Target, a nucleotidyltransferase family protein from Sinirhodobacter (possibly a single domain of it): MTRTIGALLAAGVSRRFGAEDKLLAPFRGRPLATHAAHALLAVPVDDRVAVISSPALRPLLTDYEIVEVTPGCTQSDSLRAAVDHAEAAGAERLLIVLADMPRVPPSLMRQVLEHAAADRPASAWAGSHGAPPVCLPASMFDELRALEGDRGAGSLLRGAPGVVRVPCMPHLLADIDTPEDLAQLQ

Starting design, a 65-residue minibinder: MPYDFRALGFSEEQSERLERIFARAPGNDLASLSKLYDRLDDDEADLFSAWYIAYQMAKAAGLVR

Backbone model:
Amino acid sequence: MTRTIGALLAAGVSRRFGAEDKLLAPFRGRPLATHAAHALLAVPVDDRVAVISSPALRPLLTDYEIVEVTPGCTQSDSLRAAVDHAEAAGAERLLIVLADMPRVPPSLMRQVLEHAAADRPASAWAGSHGAPPVCLPASMFDELRALEGDRGAGSLLRGAPGVVRVPCMPHLLADIDTPEDLAQLQ
Amino acid sequence: MPYDFRALGFSEEQSERLERIFARAPGNDLASLSKLYDRLDDDEADLFSAWYIAYQMAKAAGLVR
Repeated sequence: MTRTIGALLAAGVSRRFGAEDKLLAPFRGRPLATHAAHALLAVPVDDRVAVISSPALRPLLTDYEIVEVTPGCTQSDSLRAAVDHAEAAGAERLLIVLADMPRVPPSLMRQVLEHAAADRPASAWAGSHGAPPVCLPASMFDELRALEGDRGAGSLLRGAPGVVRVPCMPHLLADIDTPEDLAQLQ
Repeated sequence: MPYDFRALGFSEEQSERLERIFARAPGNDLASLSKLYDRLDDDEADLFSAWYIAYQMAKAAGLVR
């Protein structure tokens, strides 16, 4: 059995969302973050961690282990926190999901997980690029830690020769960064 | 129905659900499938997504047209 941790990255803040926390903004009648969180609960991983920067997210994520990070940290900082948690928990693989991507269904997460192996990453793939959900083996955790700025796990796998590309419709991978994104994607 | 859901590994029950979903499709091109997806409930959308993944992977492997 390959020990797998599912990580929900939910520490992102958007300066373009103004004073409101985008992850708490309503999307289809529920806080934005709850869509990805709910979908990941339906995926057969061994444990789940959510990386948050806002305590207001805790009551929405009661089925998750919580790692808090400093508000305003970068995506690479959030990812590093998830990797450190998964490694300490003995994970052999890490499935990464973003809380600002509300259209990703459980089946895409499951297929990314199923096509990953102990030495083989898998990524959702739309057109010419990969994006979360991604599943990476522990052998890549140091590479994940080395990412900087707002680069995510999907960018690491772009052009990588060993990644399994799990095809999906592009609009499933839409992320929300602005109120306009939130309005358009509903 | 241009798709053989059982050949892609879907159960008889899943295939019947997919047939009902596709009965609402305006066409089989990507734009039509995107419109269909946006009208599905969560359970239907999840099953439809499972089909899309399986179909695209089978097509890339040369197992379907």

The site combined two stretches of the target. One ran from the loop residues R103 and P105 into a helix bearing P106, S107, L108, R110, Q111 and H115; the other ran from the strand residues V166 and P167, through C168 and M169, to H171 and L172. The binder's helix 2 presented L30, Y37 and D38, while helix 3 presented a face extending from D46 to M57.

All structures were models, and computation rather than experiment decided whether a substitution strengthened, weakened or maintained binding. Each step modified the incumbent, the best binder so far, and was compared with it.

## Step 1: I53H and M57T

In the binder's helix 3, I53 lay against target L108, Q111 and V166, and M57 against target H115 and P167. With I53H and M57T, the design was predicted to bind far worse. No reliable bound arrangement emerged. Making two hydrophobic contact residues more polar probably undermined the packing, though their effects could not be separated.

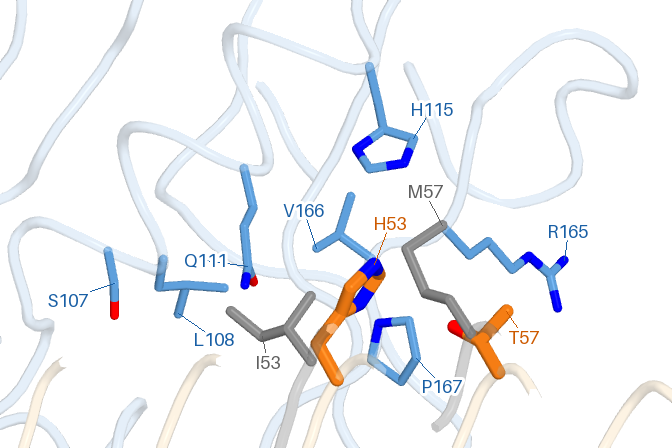
Binder I53H and M57T near target L108, Q111, H115, V166 and P167, with old side chains gray, new ones orange and target residues blue. Throughout, dashed lines are the polar contacts of just the one model drawn; only those that persist from model to model count as bonds in the text.

## Step 2: L33A and I53T

L33A shortened a helix 2 residue that grazed target M169, and I53T replaced the isoleucine facing target L108, Q111 and V166. Predicted binding was about the same, so the incumbent stayed. T53 touched Q111 and hydrogen-bonded to it and to the target's P167 backbone. These bonds may have offset the lost hydrophobic packing.

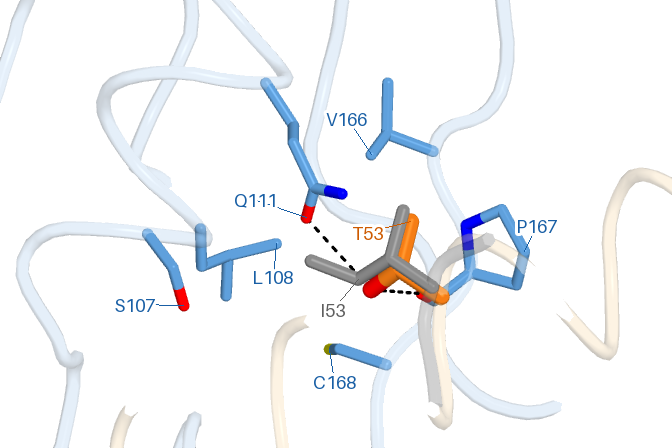
Binder I53T among target L108, Q111, V166 and P167.

## Step 3: Y52W

Binder Y52, in helix 3, rested on target C168 and M169. Y52W was predicted to bind about equally well and was not adopted. Tryptophan covered the same residues, suggesting that either aromatic ring suited this sulfur-containing patch.

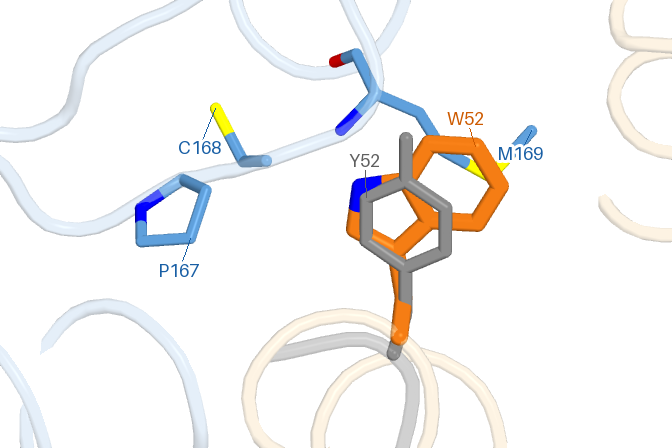
Binder Y52W beside target P167, C168 and M169.

## Step 4: Y52R

Y52R exchanged the same ring over target C168 and M169 for a flexible, positively charged side chain. Far worse binding was predicted, and the binder could not be placed with confidence. Together with the tryptophan result, this suggested a need for a broad, uncharged surface here.

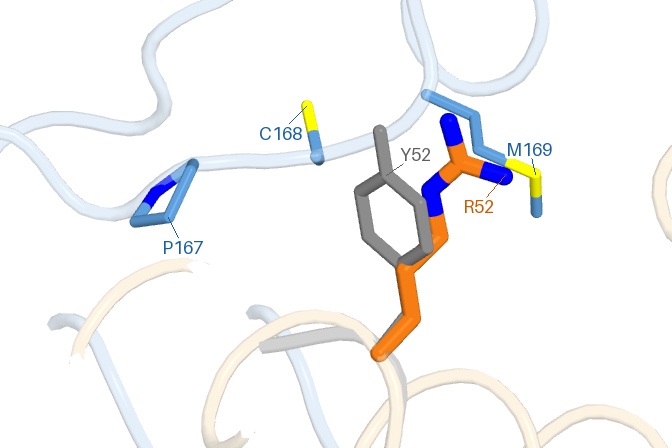
Binder Y52R, laid onto the earlier design's pose, by target P167, C168 and M169.

## Step 5: D38P and F48Y

Binder D38 formed a salt bridge with target R103 and a hydrogen bond with H171, while binder F48 touched target M169. The combination of D38P and F48Y was predicted to bind worse. Y48 still met M169, but P38 only brushed R103. Losing aspartate's polar bonds was a plausible cause, although a cost from the added tyrosine hydroxyl could not be excluded.

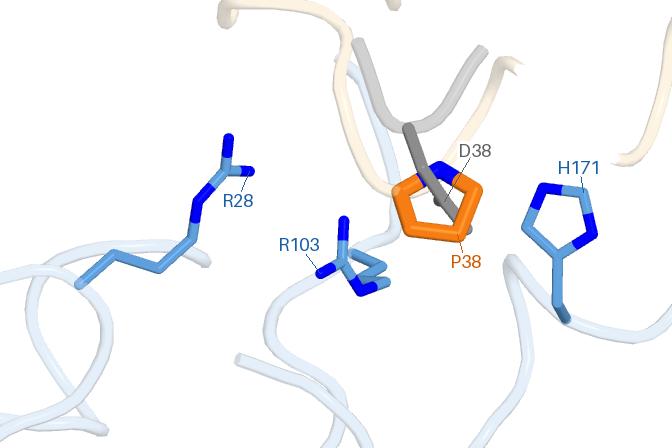
Binder D38P near target R28, R103 and H171.

## Step 6: D38E and A50L

D38E lengthened the acid that engaged target R103 and H171, and A50L enlarged a helix 3 residue whose backbone bonded to target S107. The prediction was for worse binding. E38 formed salt bridges with target R28 and R103 but lost H171. L50 leaned on target Q111, and both it and binder S49 lacked the earlier bonds to S107. The extra salt bridge apparently did not compensate.

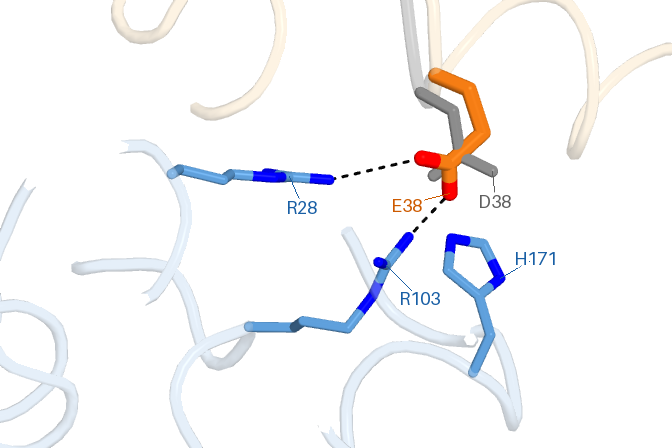
Binder D38E near target R28, R103 and H171.

## Step 7: S34H and Y37F

In helix 2, S34 skimmed target M169 and H171, while Y37 packed against those residues and L172 and hydrogen-bonded to the target's R103 backbone. Together, S34H and Y37F were predicted to worsen binding. H34 settled against M169 and H171, and F37 retained the ring's packing but had no hydroxyl to bond with. Binder D38 and S49 also lost hydrogen bonds, so polar losses may have outweighed the added packing.

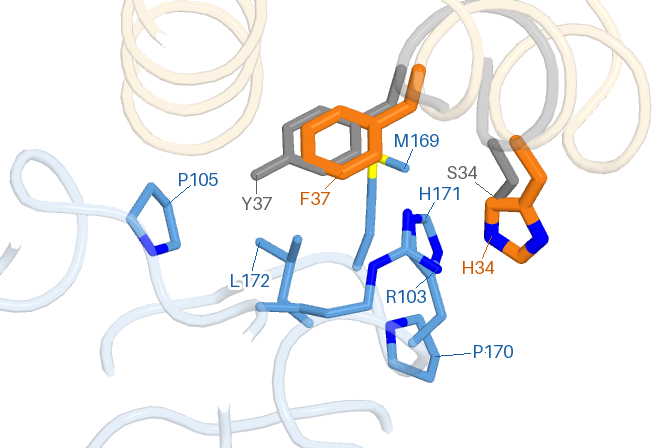
Binder S34H and Y37F with target R103, M169, H171 and L172.

## Step 8: D46L

Binder D46, in helix 3, touched target P106 and S107, hydrogen-bonded with the side chain and backbone of S107, and formed a salt bridge with R110. D46L was predicted to bind far worse. Modelling gave no trustworthy complex. Leucine resembles aspartate in shape but has no carboxylate, which likely left this polar network without its anchor.

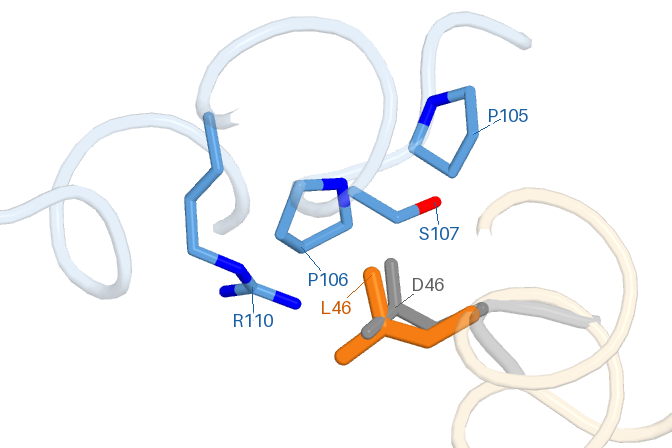
Binder D46L, laid onto the earlier design's pose, by target P106, S107 and R110.

## Step 9: Y55H and Q56E

Y55H and Q56E altered neighbours in helix 3: Y55 had no persistent target contact, and Q56 rested on target P167. This variant was predicted to bind better and became the incumbent, carrying both substitutions forward.

H55 remained off the interface and E56 still touched P167. Farther away, binder D38 gained a backbone hydrogen bond to target R28 and packed against target H171, a contact that binder Y37 lost. The local contacts did not explain the gain, and neither substitution could be credited alone.

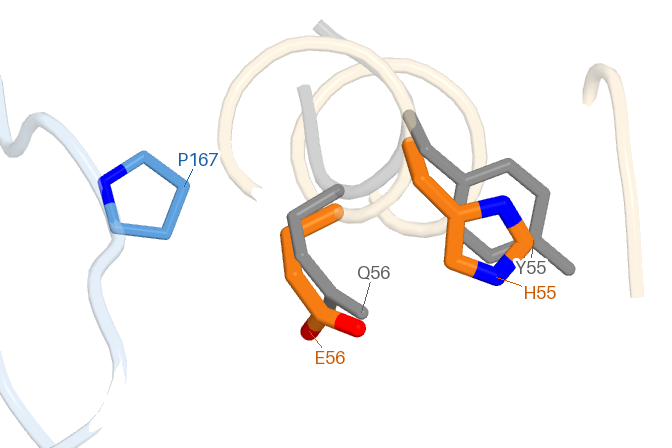
Binder Y55H and Q56E with target P167.

## Step 10: D38S and D46E

D38S changed the binder acid contacting target R28, R103 and H171; D46E extended the one contacting P106, S107 and R110. Predicted binding became far worse. S38 made no lasting contact, and E46 kept the R110 salt bridge but lost the hydrogen bonds to S107. Binder Y37 and S49 lost hydrogen bonds too. Disturbing both polar anchors probably contributed, in unknown shares.

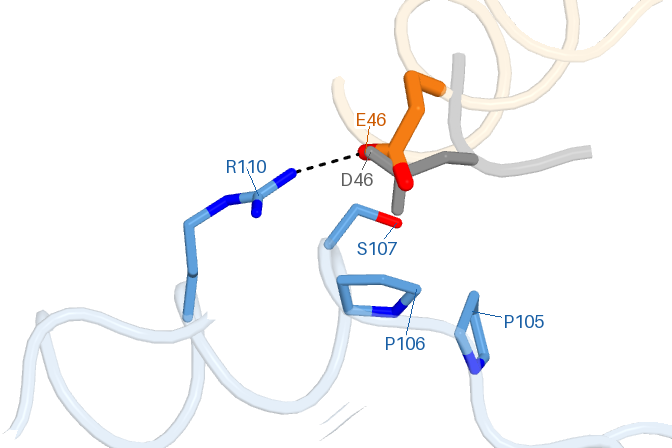
Binder D46E beside target P106, S107 and R110.

## Step 11: S34A

S34A removed the hydroxyl from binder S34, which in this incumbent lay against target H171. It left predicted binding essentially unchanged and was not kept. Alanine preserved the contact, implying that the hydroxyl contributed little.

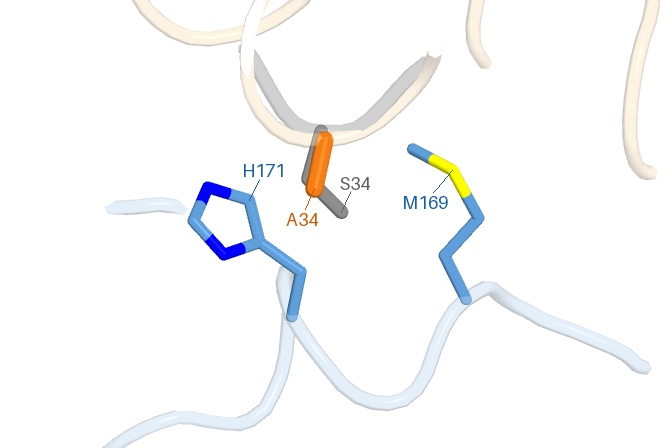
Binder S34A beside target M169 and H171.

## Step 12: S49D and I53D

Binder S49 touched target P105 and hydrogen-bonded to S107; one helical turn on, binder I53 met target L108, Q111 and V166. With S49D and I53D, far worse binding was predicted, and no dependable pose was found. Burying carboxylates against this largely uncharged surface would probably strip them of water without adequate compensation.

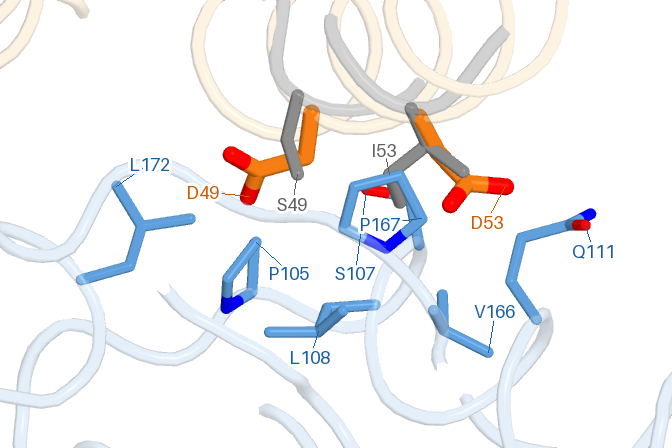
Binder S49D and I53D, laid onto the earlier design's pose, near target P105, S107, L108, Q111 and V166.

## Step 13: Y37F

Y37F, now alone, removed the hydroxyl that bonded to the target's R103 backbone from a ring touching R103, M169 and L172. The design was predicted to bind worse. F37 packed against target M169, H171 and L172, but the backbone bond vanished, and neighbouring binder D38 lost its contacts with target R28 and H171. The hydroxyl thus seemed to help position this part of helix 2.

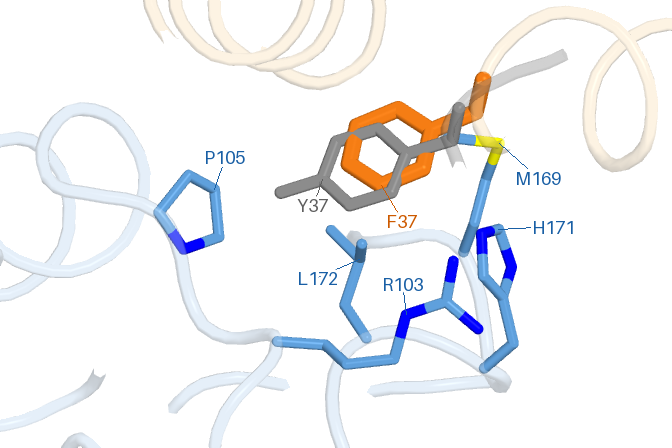
Binder Y37F among target R103, M169, H171 and L172.

## Step 14: D46S

D46S put a small, neutral polar residue in place of the aspartate engaging target P106, S107 and R110. This was predicted to bind far worse. S46 held only a hydrogen bond to R110, and binder Y37 switched its hydrogen bond from the target's R103 backbone to S107. That distant change suggested that D46 helped set the position of the whole binder.

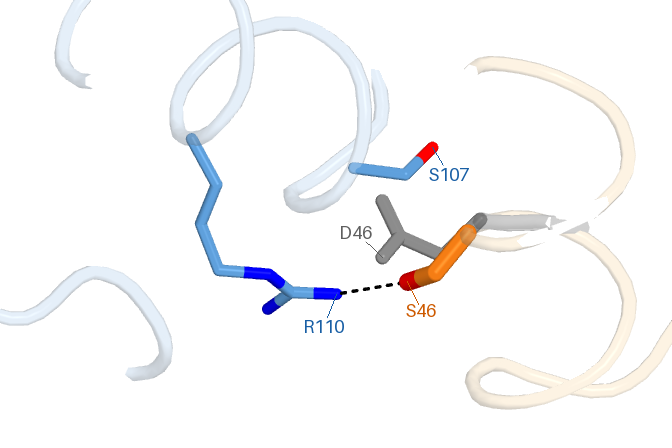
Binder D46S, with the old binder laid onto the new pose, near target S107 and R110.

## Step 15: E56L

E56L made the helix 3 residue on target P167 hydrophobic. The result was far worse predicted binding. L56 still touched P167, but binder S49 and A50 lost their hydrogen bonds to target S107. A polar residue, glutamine or glutamate, appeared preferable here, although the local contact did not reveal why.

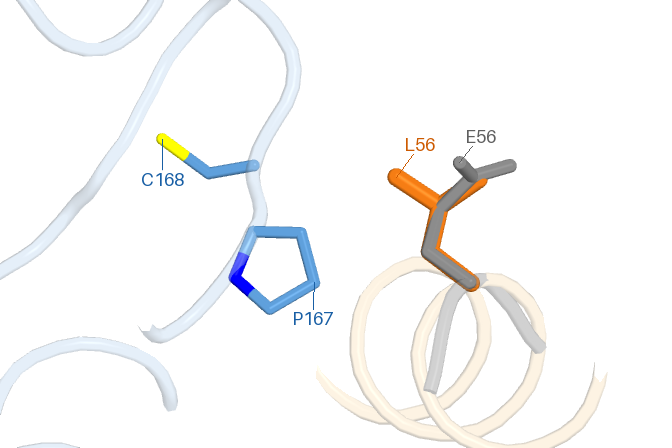
Binder E56L beside target P167 and C168.

## Step 16: S34N and A50G

Binder S34 contacted target H171, and the backbone of binder A50 bonded to target S107. S34N with A50G was predicted to bind far worse. N34 maintained its contact, but G50 scarcely reached S107, and binder D38 lost its bond to target R28. Glycine may have loosened helix 3, though the asparagine was not tested separately.

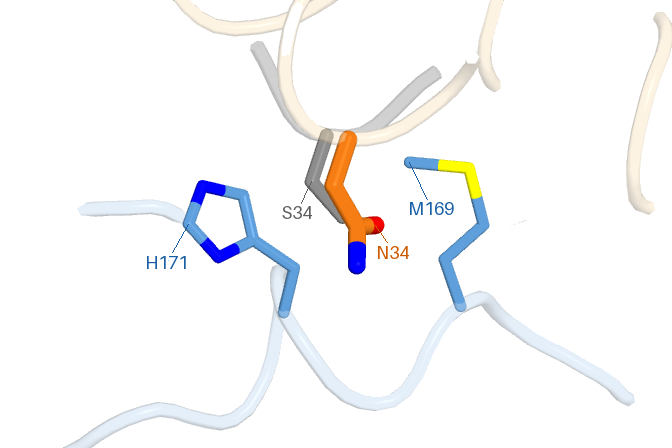
Binder S34N beside target M169 and H171.

## Step 17: L33M and I53L

L33M changed the binder residue at the fringe of target M169, and I53L moved the branch point of the side chain facing target L108, Q111 and V166. Binding was predicted to be far worse. M33 remained marginal, while L53 left L108 and added target H115 and P167. Binder Y37 and D38 both lost their polar bonds to target R103. Since threonine had been tolerated, branching at the beta carbon may have mattered at position 53, but both variants also altered position 33.

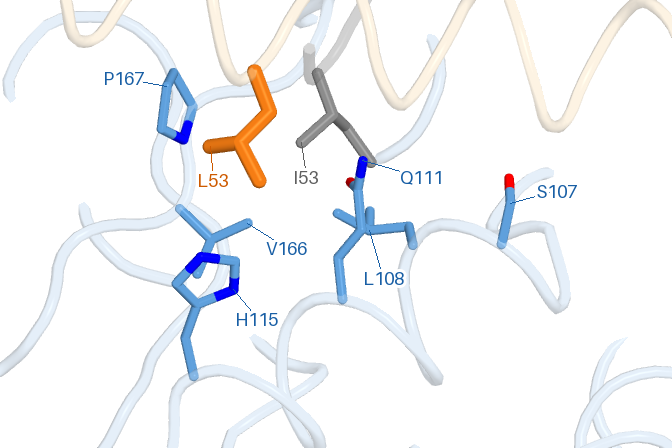
Binder I53L among target L108, Q111, H115, V166 and P167.

## Step 18: S34E

S34E placed a longer, acidic side chain at the helix 2 position touching target H171. The variant was predicted to bind better and replaced the incumbent. E34 packed against target M169 and H171; its side chain hydrogen-bonded to the H171 backbone, and its own backbone bonded to H171 as well. Binder Y37 also regained contact with H171. Glutamate probably offered a combination of reach and hydrogen bonding that serine and alanine lacked.

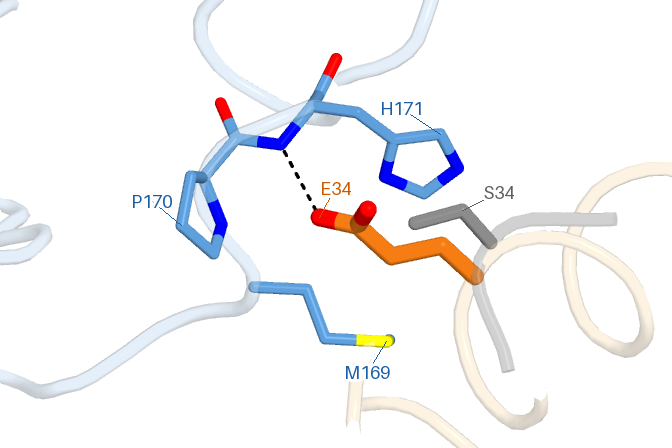
Binder S34E beside target M169, P170 and H171.

## The resulting design and its interface

The best design carried S34E, Y55H and Q56E and was predicted to bind far better than the start, with a confidently modelled interface.

Final sequence: MPYDFRALGFSEEQSERLERIFARAPGNDLASLEKLYDRLDDDEADLFSAWYIAHEMAKAAGLVR

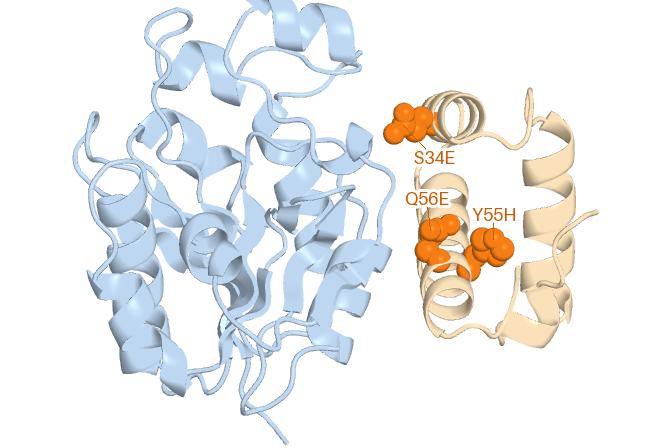
The whole final complex, with the target pale blue, the binder pale orange and the side chains changed by S34E, Y55H and Q56E as orange spheres.

The predictions favored two polar anchors flanking a hydrophobic surface. On binder helix 2, they favored glutamate at 34 to reach the target's H171 backbone, tyrosine at 37 to bond to the R103 backbone, and aspartate at 38 facing target R28, R103 and H171. On helix 3, they favored aspartate at 46 against target S107 and R110, supported by the binder's small S49 and A50.

For packing, the preferred design kept L30 and F48 on target M169, an aromatic residue at 52 over C168 and M169, a beta-branched residue at 53 by Q111, and its own M57 near target H115 and P167. Position 56 was best left polar, with glutamate favored in the company of H55.

The predictions argued against removing the binder's Y37 hydroxyl or D46 carboxylate, and against arginine at 52 or leucine at 56. Paired substitutions also cautioned, less specifically, against replacing D38 or A50 and against acids at 49 and 53. Added contacts were no assurance of better predicted binding when the existing bonds to target R103 or S107 were lost.